The binder covers a surface built almost entirely from helices, where aromatic and aliphatic side chains lie among acidic and basic ones and a loop contributes a tryptophan. This surface belongs to a HEAT repeat domain-containing protein from Nostocales, and the sequence may be just one domain of it.

Target sequence: MLSRTIEKYLKLFKYSPNYRETDRIADEMKQEFKASPPSVSEVIQELEKYASNPDYPGAYFIMMAAWSNLSKDYTPILCQILNDESHNGLHESVIELLDVLRDERAIPALSKALTYRWSYDEWFNVPRKSLLALAEIGTPEAKMVIESAAQSPEELISEDANLILDNW

Starting nanobody: QVQLQESGGGLVQAGGSLRLSCAASGYTDNIYRMGWYRQAPGKEREFVAAIIKGYPRNYADSVKGRFTISRDNAKNTVYLQMNSLKPEDTAVYYCAARDRGDPFTLYWGQGTQVTVSS

Predicted complex (target, then binder):
């Protein structure tokens, strides 16, 4: 079911003639997921396909499906994707979802993501969003990770960490 | 679903300052990133500054050191403090917002005119 929906929207996006039609198609997809949210197990199955093959198309559509039916049951597969450097193109999106799930099981993967320096990530969004997600989890263990990041030689990371700690 | 309303534009002499505001209303539960873009006559819309929650992300090189983005999370309002304004800063300034998990859609305001006279 979800896999067929992803195939449908991949085709529609590929043949869209302009950005206005692309925006309309995106809105239609969001409404479809809202009206008939995929099950948690369907989302996990599609995430597992992506985890096995980073060229699996439609990764962002899977994430939109996950947003339509939030569950902490996603945390293990999301952490697997975040730990895997071959999936770095989805890391920011994964971290944003972990931020709202606030599952402390994500702390090890978020801590590892603080060390990521992907060449496309000139503003350090992956590590900096990981700090925000750790702050939402808010446990003593998460705080210790943020305190370590406050010592980073990368000014953008250490500044974010200190602001978070100042408002702990 | 989300409405963005800019304010604070106007006419100012070079070297002057303006403060833009953008208030978000409607379904704002998942607004994550907010920012400012600008469009000068005859040019494409260009990025100015962005903020996630209360933490500034980045600035365009042309405004770094002169412009400061900030956010009042309680009011869902983002601000752009513009100092040391130059004639080349003349543009319509647009507020933008992005929902979490939606890589395809930015919400846009209607824009506010900033004119910097020499």
């Amino acid at each position: 079911m979800l896999s067929r929906t992803i195939e449908k929207y991949l085709k529609l996006f590929k043949y869209s003639p302009n950005y206005r039609e692309t925006d309309r198609i995106a809105d239609e997809m969001k409404q479809e997921f809202k009206a008939s949210p995929p099950s948690v197990s369907e989302v996990i199955q599609e995430l597992e396909k992506y985890a096995s093959n980073p060229d699996y198309p439609g990764a962002y559509f899977i994430m939109m499906a996950a947003w339509s039916n939030l569950s902490k049951d996603y945390t293990p597969i999301l952490c697997q994707i975040l730990n895997d450097e071959s999936h770095n193109g989805l890391h920011e999106s994964v971290i944003e979802l972990l931020d709202v799930l606030r599952d402390e099981r994500a702390i090890p993967a978020l801590s590892k993501a603080l060390t990521y320096r992907w060449s496309y990530d000139e503003w350090f969004n992956v590590p900096r969003k990981s700090l925000l997600a750790l702050a939402e989890i808010g446990t003593p263990e998460a705080k210790m990770v943020i305190e370590s990041a406050a010592q980073s030689p990368e000014e953008l990371i250490s500044e974010d960490a200190n602001l978070i700690l100042d408002n702990w | 679903q989300v409405q963005l309303q800019e304010s604070g534009g106007g006419l100012v002499q070079a070297g002057g300052s303006l403060r833009l505001s953008c208030a978000a209303s409607g379904y704002t539960d998942n607004i994550y990133r907010m920012g400012w873009y600008r469009q000068a006559p005859g040019k494409e819309r260009e990025f100015v500054a962005a903020i996630i929650k209360g933490y500034p992300r980045n600035y365009a090189d042309s405004v770094k050191g002169r412009f400061t983005i900030s956010r009042d999370n309680a009011k869902n309002t983002v601000y752009l403090q513009m100092n040391s304004l130059k004639p080349e800063d003349t543009a319509v300034y647009y507020c933008a917002a992005r929902d979490r998990g939606d890589p395809f859609t930015l919400y846009w305001g209607q824009g506010t005119q900033v004119t910097v006279s020499s």

All structures and binding outcomes here are computed, and none is measured. Nanobody residues are numbered sequentially along the chain. Each step mutates the template, meaning the best design so far, and is compared with it.

Step 1 is Y59->L in CDR2, where the tyrosine only grazes target W123. The variant is predicted to bind less strongly. It has no reliable modelled pose, and such a marginal contact does little to explain the loss.

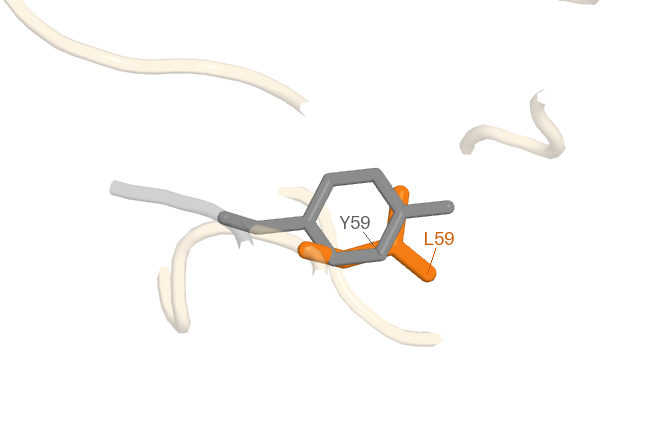
Y59->L, with no target residue near enough to draw; close-ups show the old side chain in gray, the new one in orange and target residues in blue. Here and below, any dashes link polar atoms that lie close in one sampled model; only those that persist from model to model count as bonds in the text.

Step 2 is K53->F in CDR2, where the lysine forms salt bridges with target D99 and E136. Applied to the template, it yields a much looser predicted binder. No dependable pose emerges. A phenyl ring cannot pair with carboxylates, so this acidic spot likely needs the positive charge.

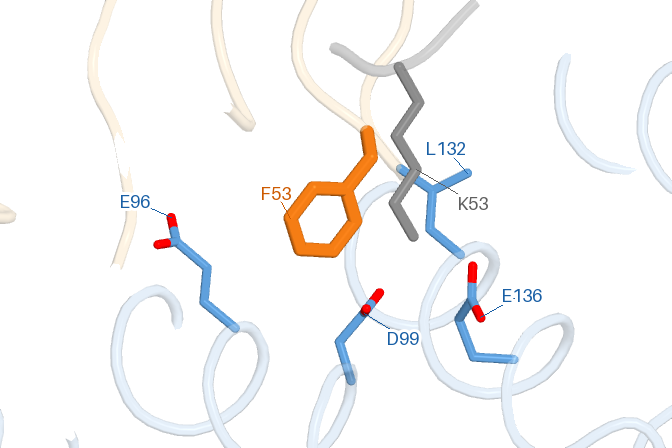
K53->F laid onto the earlier pose, with target E96, D99, L132 and E136.

Step 3 is T105->E in CDR3, where the threonine lightly brushes target A26. When it is introduced, predicted binding declines. The model cannot place the variant with confidence. The new charge may sit poorly near target D27, though no contact shows this.

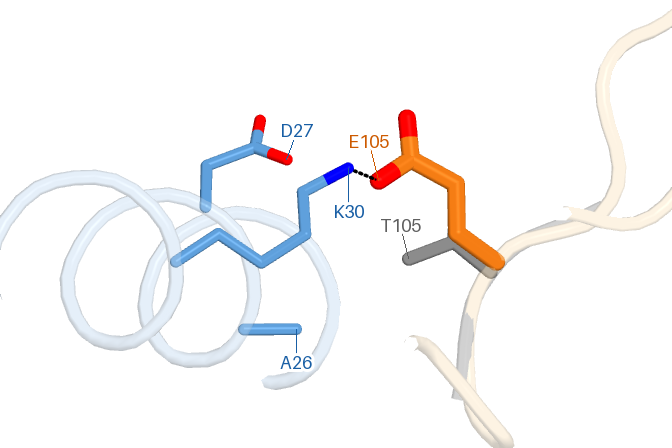
T105->E, with target A26, D27 and K30.

Step 4 combines Y32->R in CDR1 with R57->Q in CDR2. Y32 rests against target E96 and K129. R57 forms a salt bridge with target D160 and lies along target R128, making a backbone hydrogen bond to it despite their like charges. Think of the pair as a predicted downgrade to binding. The pose is uncertain. Losing the salt bridge or putting an arginine near target K129 could each be responsible.

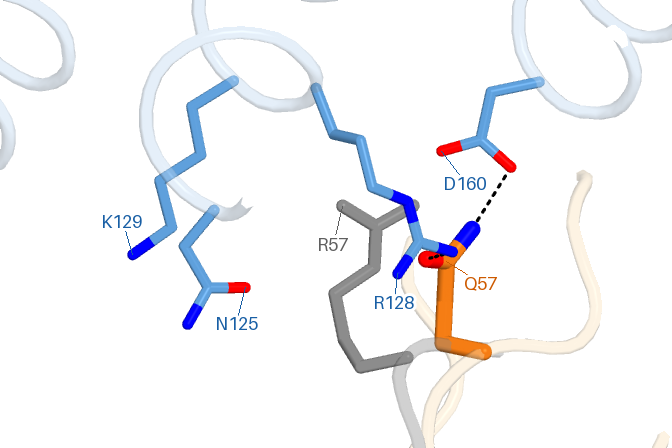
R57->Q, with target N125, R128, K129 and D160.

Step 5 pairs Y32->N with R100->E in CDR3. Y32 lies on target E96 and K129, while R100 packs against target W67 and pairs with target D99. The predicted affinity roughly equals that of the template, which is retained. N32 makes no stable contact. E100 still leans on W67 but brings its negative charge near target E96, and binder R33 now sits near the like-charged target K129. The contacts do not explain why this costs so little, but they suggest that neither original side chain is indispensable.

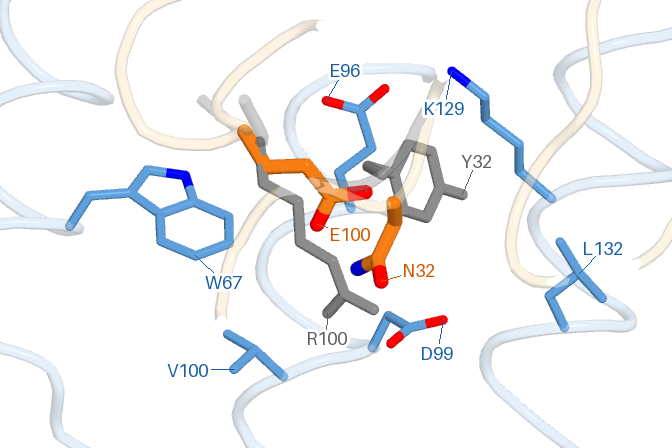
R100->E and Y32->N, with target W67, E96, D99, V100, K129 and L132.

Step 6 is Y32->I alone, replacing the ring that lies on target E96 and K129. The change decreases the binder's predicted affinity. There is no trustworthy pose to inspect. A branched, nonpolar side chain may suit these charged neighbours poorly; loss of the ring is an incomplete explanation, since asparagine is tolerated in step 5.

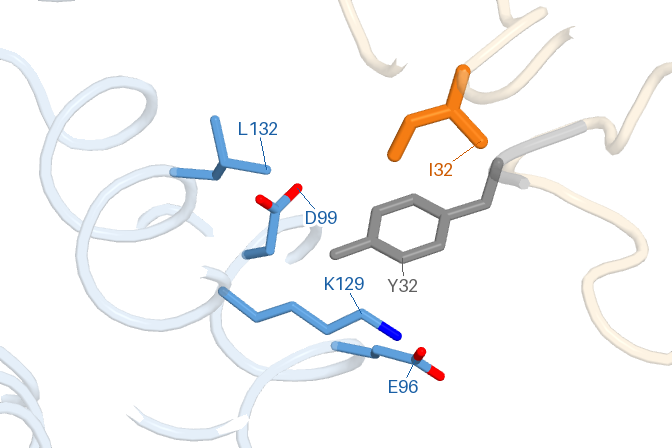
Y32->I, with target E96, D99, K129 and L132.

Step 7 makes R98->T and G101->S in CDR3. R98 has no stable target contact, and G101 just skims target M64 and W67. The variant is expected to bind less strongly. Its placement is unresolved. With so little direct contact at stake, a change in loop shape is plausible, though it cannot be assigned to either mutation.

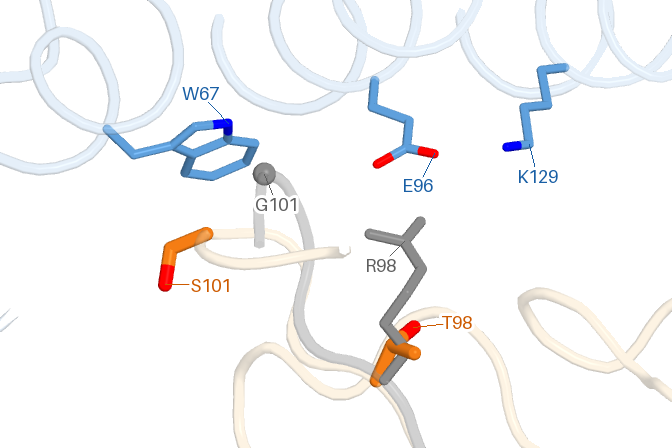
G101->S and R98->T laid onto the earlier pose, with target W67, E96 and K129.

Step 8 joins I52->T in CDR2 with R98->K. I52 packs against target L132, and R98 has no lasting hold on the target. Together they yield a looser predicted binder. Again the model finds no convincing pose. Threonine offers the leucine less hydrophobic surface, which may matter, but the lysine could also contribute.

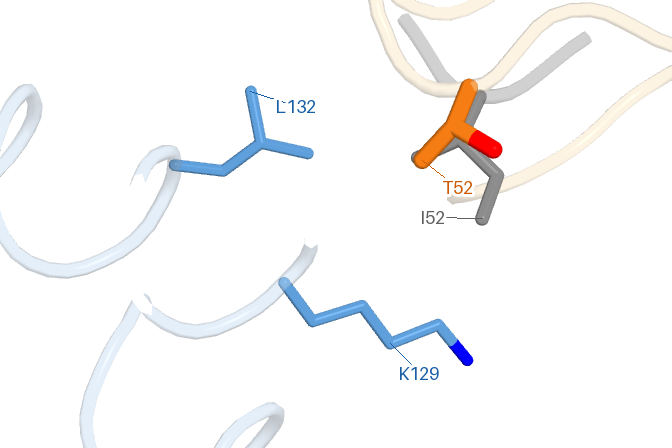
I52->T, with target K129 and L132.

Step 9 is D102->F in CDR3, where the aspartate lies against target K30 and forms a salt bridge with it. When it is introduced, predicted binding improves, and the variant becomes the template. F102 packs on target M64, beside binder P103 and F104. Extending this hydrophobic cluster is probably worth more than the salt bridge, since water competes with ion pairs at a protein's surface.

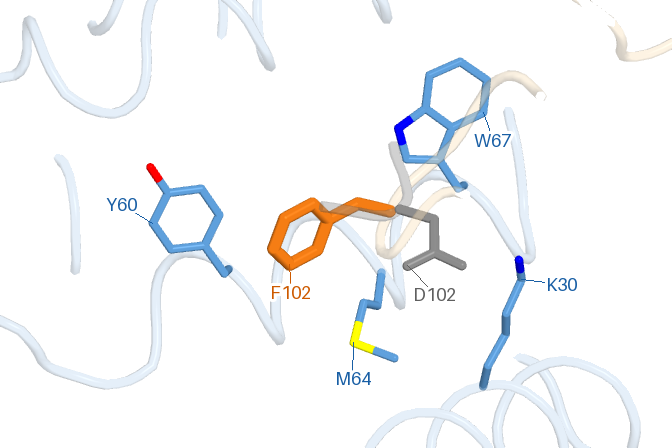
D102->F, with target K30, Y60, M64 and W67.

Step 10 makes Y55->D and R57->T in CDR2. Y55 covers target L132, L163 and I164, while R57 contacts target R128 and pairs with target D160. Think of this combination as a major predicted downgrade. No credible pose results. A carboxylate is a poor partner for an aliphatic patch and is the likely problem, although the salt bridge is removed at the same time.

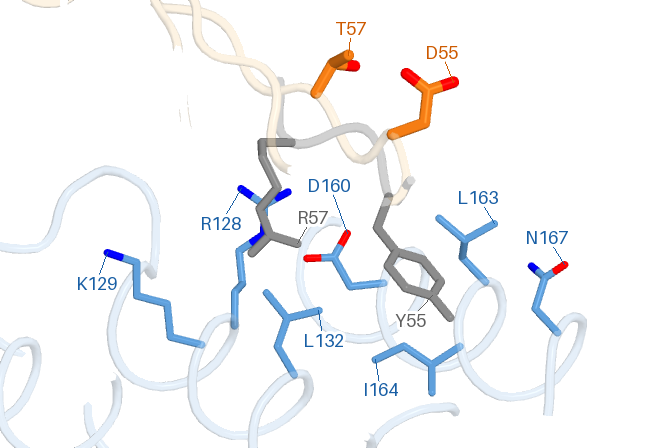
R57->T and Y55->D, with target R128, K129, L132, D160, L163, I164 and N167.

Step 11 combines Y32->N with Y55->E, replacing the tyrosine on target E96 and K129 and the one on target L132, L163 and I164. The predicted affinity trails far behind that of the template. The variant has no well-defined pose. Because N32 is tolerated in step 5, suspicion falls on E55. Both acids tried at this position accompany large predicted losses, consistent with a patch that favors a nonpolar partner, though neither is tested alone.

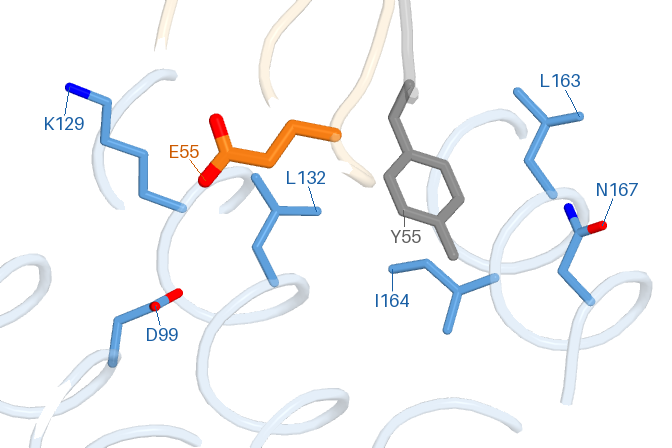
Y55->E laid onto the earlier pose, with target D99, K129, L132, L163, I164 and N167.

Step 12 is P56->M in CDR2, where the proline makes only glancing contact with target R128 and D160. The change greatly increases the binder's predicted affinity and is carried forward. M56 packs among target N125, R128, K129 and L132, and the pose shifts. Binder framework residue F47 now meets target W123, binder K53 reaches target L132, and binder Y55 extends to target N167. Binder R57 gives up its salt bridge to target D160 and its packing on R128, which also relieves the closeness of their positive charges.

The long, flexible methionine probably fills space that proline leaves empty, lying against the leucine and the nonpolar stems of the arginine and lysine. Removing proline may also free the backbone to settle differently.

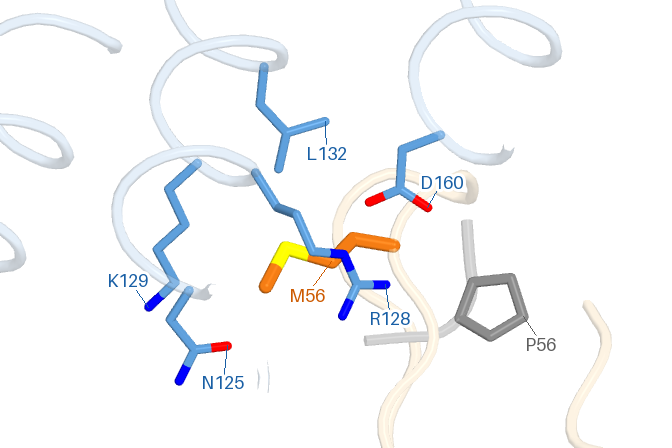
P56->M, with the old binder laid onto the new pose and target N125, R128, K129, L132 and D160.

Step 13 pairs I52->Y with R100->N. I52 sits on target L132, and R100 forms a salt bridge with target D99. The variant is predicted to bind more strongly, and it becomes the template with both mutations. Y52 packs against target K129, and N100 against target W67. An aromatic ring is a good partner for a lysine side chain, and a compact neutral residue may fit well beside the tryptophan. Neither mutation is isolated, so the gain belongs to the pair.

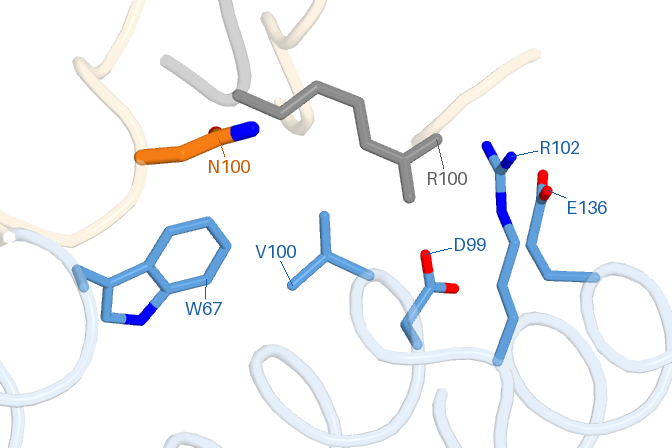
R100->N, with target W67, D99, V100, R102 and E136.

Step 14 is G101->P, at the CDR3 glycine that barely reaches target M64 and W67. It yields a looser predicted binder. P101 packs on W67, and binder Y32 and Y52 pick up target V100 and L132, respectively. However, Y32 leaves target E96, and binder N58 loses a hydrogen bond to target N125. The loop may depend on the backbone freedom of glycine, which would also fit the serine result in step 7.

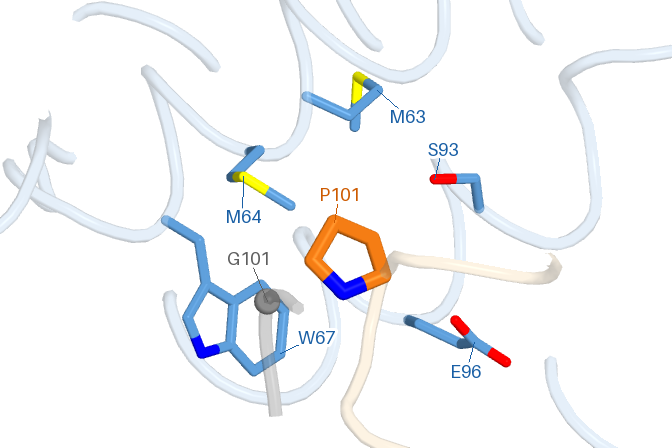
G101->P, with target M63, M64, W67, S93 and E96.

Step 15 is N100->P, replacing the asparagine that rests on target W67. When it enters the template, predicted binding declines. P100 keeps W67 and adds target E96. Binder N30, Y52 and P103 gain contact with target W67, L132 and Y60, respectively, while binder Y32, K53 and Y55 lose their packing on target E96, E136 and N167. Position 100 accommodates quite different side chains in other steps, so proline's rigid backbone is the likely cause, with effects that spread to the other loops.

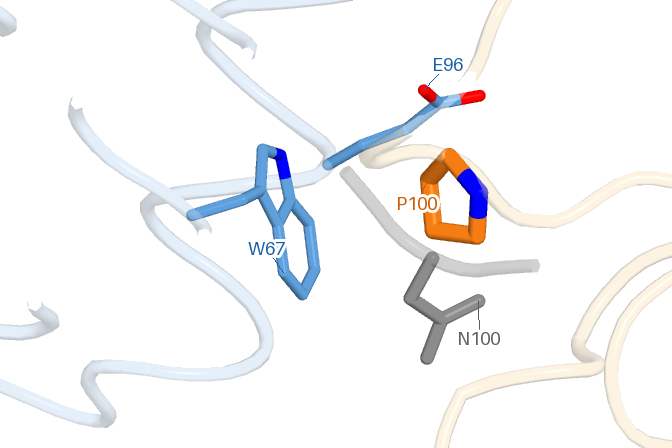
N100->P, with target W67 and E96.

Step 16 combines N100->P with F104->W in CDR3. N100 lies on target W67, and F104 nestles against target Y60, F61 and M64. Think of these mutations as a predicted downgrade to binding. P100 stays on W67, while W104 keeps the phenylalanine's partners and adds target A26. Binder Y52 and F102 reach target L132 and D27, respectively, and binder T105 hydrogen-bonds to target D23. Yet binder Y32, K53 and Y55 lose the same packing as in step 15. The proline may therefore account for the decline; the tryptophan does not rescue it, and its own effect is unknown.

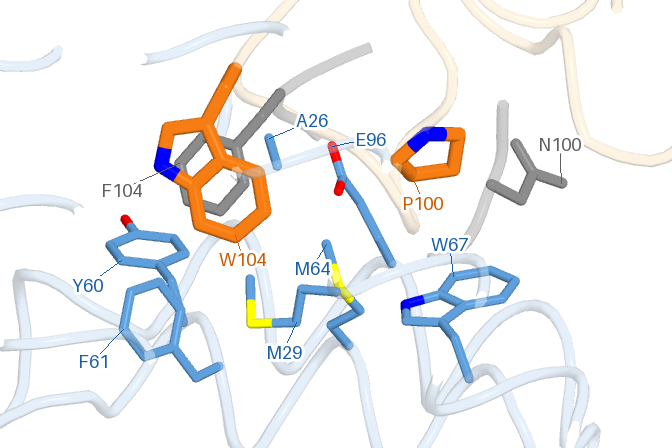
F104->W and N100->P, with target A26, M29, Y60, F61, M64, W67 and E96.

The best design overall is the template from step 13, carrying I52->Y, P56->M, R100->N and D102->F. It is predicted to bind far more strongly than the starting nanobody, and its interface is modelled with confidence.

Final sequence: QVQLQESGGGLVQAGGSLRLSCAASGYTDNIYRMGWYRQAPGKEREFVAAIYKGYMRNYADSVKGRFTISRDNAKNTVYLQMNSLKPEDTAVYYCAARDNGFPFTLYWGQGTQVTVSS

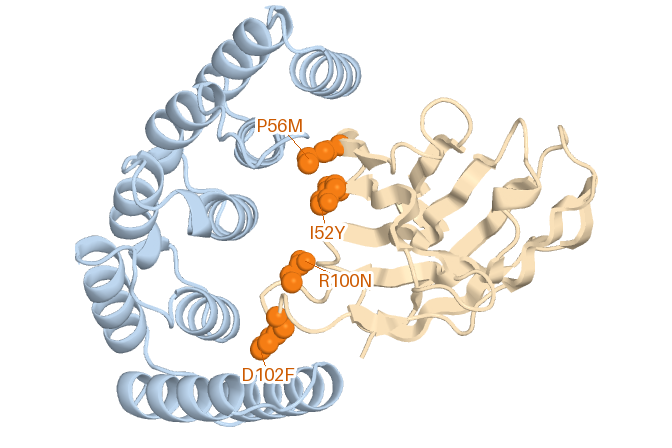
The final complex, with the target in pale blue, the binder in pale orange and the side chains that differ from the start as orange spheres.

The predictions favor nonpolar packing on two regions of this target. Around target L132, CDR2 does best with a long hydrophobic side chain at position 56, as in M56, and with the ring of Y55 over target L163 and I164. Around target Y60, F61 and M64, CDR3 supplies F104 and P103 and benefits from another aromatic residue at 102. Binder Y32 and Y52 flank target K129, binder F47 and N58 meet target W123, and binder N100 rests on target W67, though Y52 and N100 are supported only as a pair.

The charge with the clearest support is binder K53, facing target D99 and E136. In the final model, binder R98 also pairs with target E96 and binder D99 with target K30, whereas the original salt bridges from binder positions 57, 100 and 102 appear expendable. The predictions favor keeping K53, G101 and Y59, and avoiding acids at 55, glutamate at 105, isoleucine at 32 and proline at 100 or 101.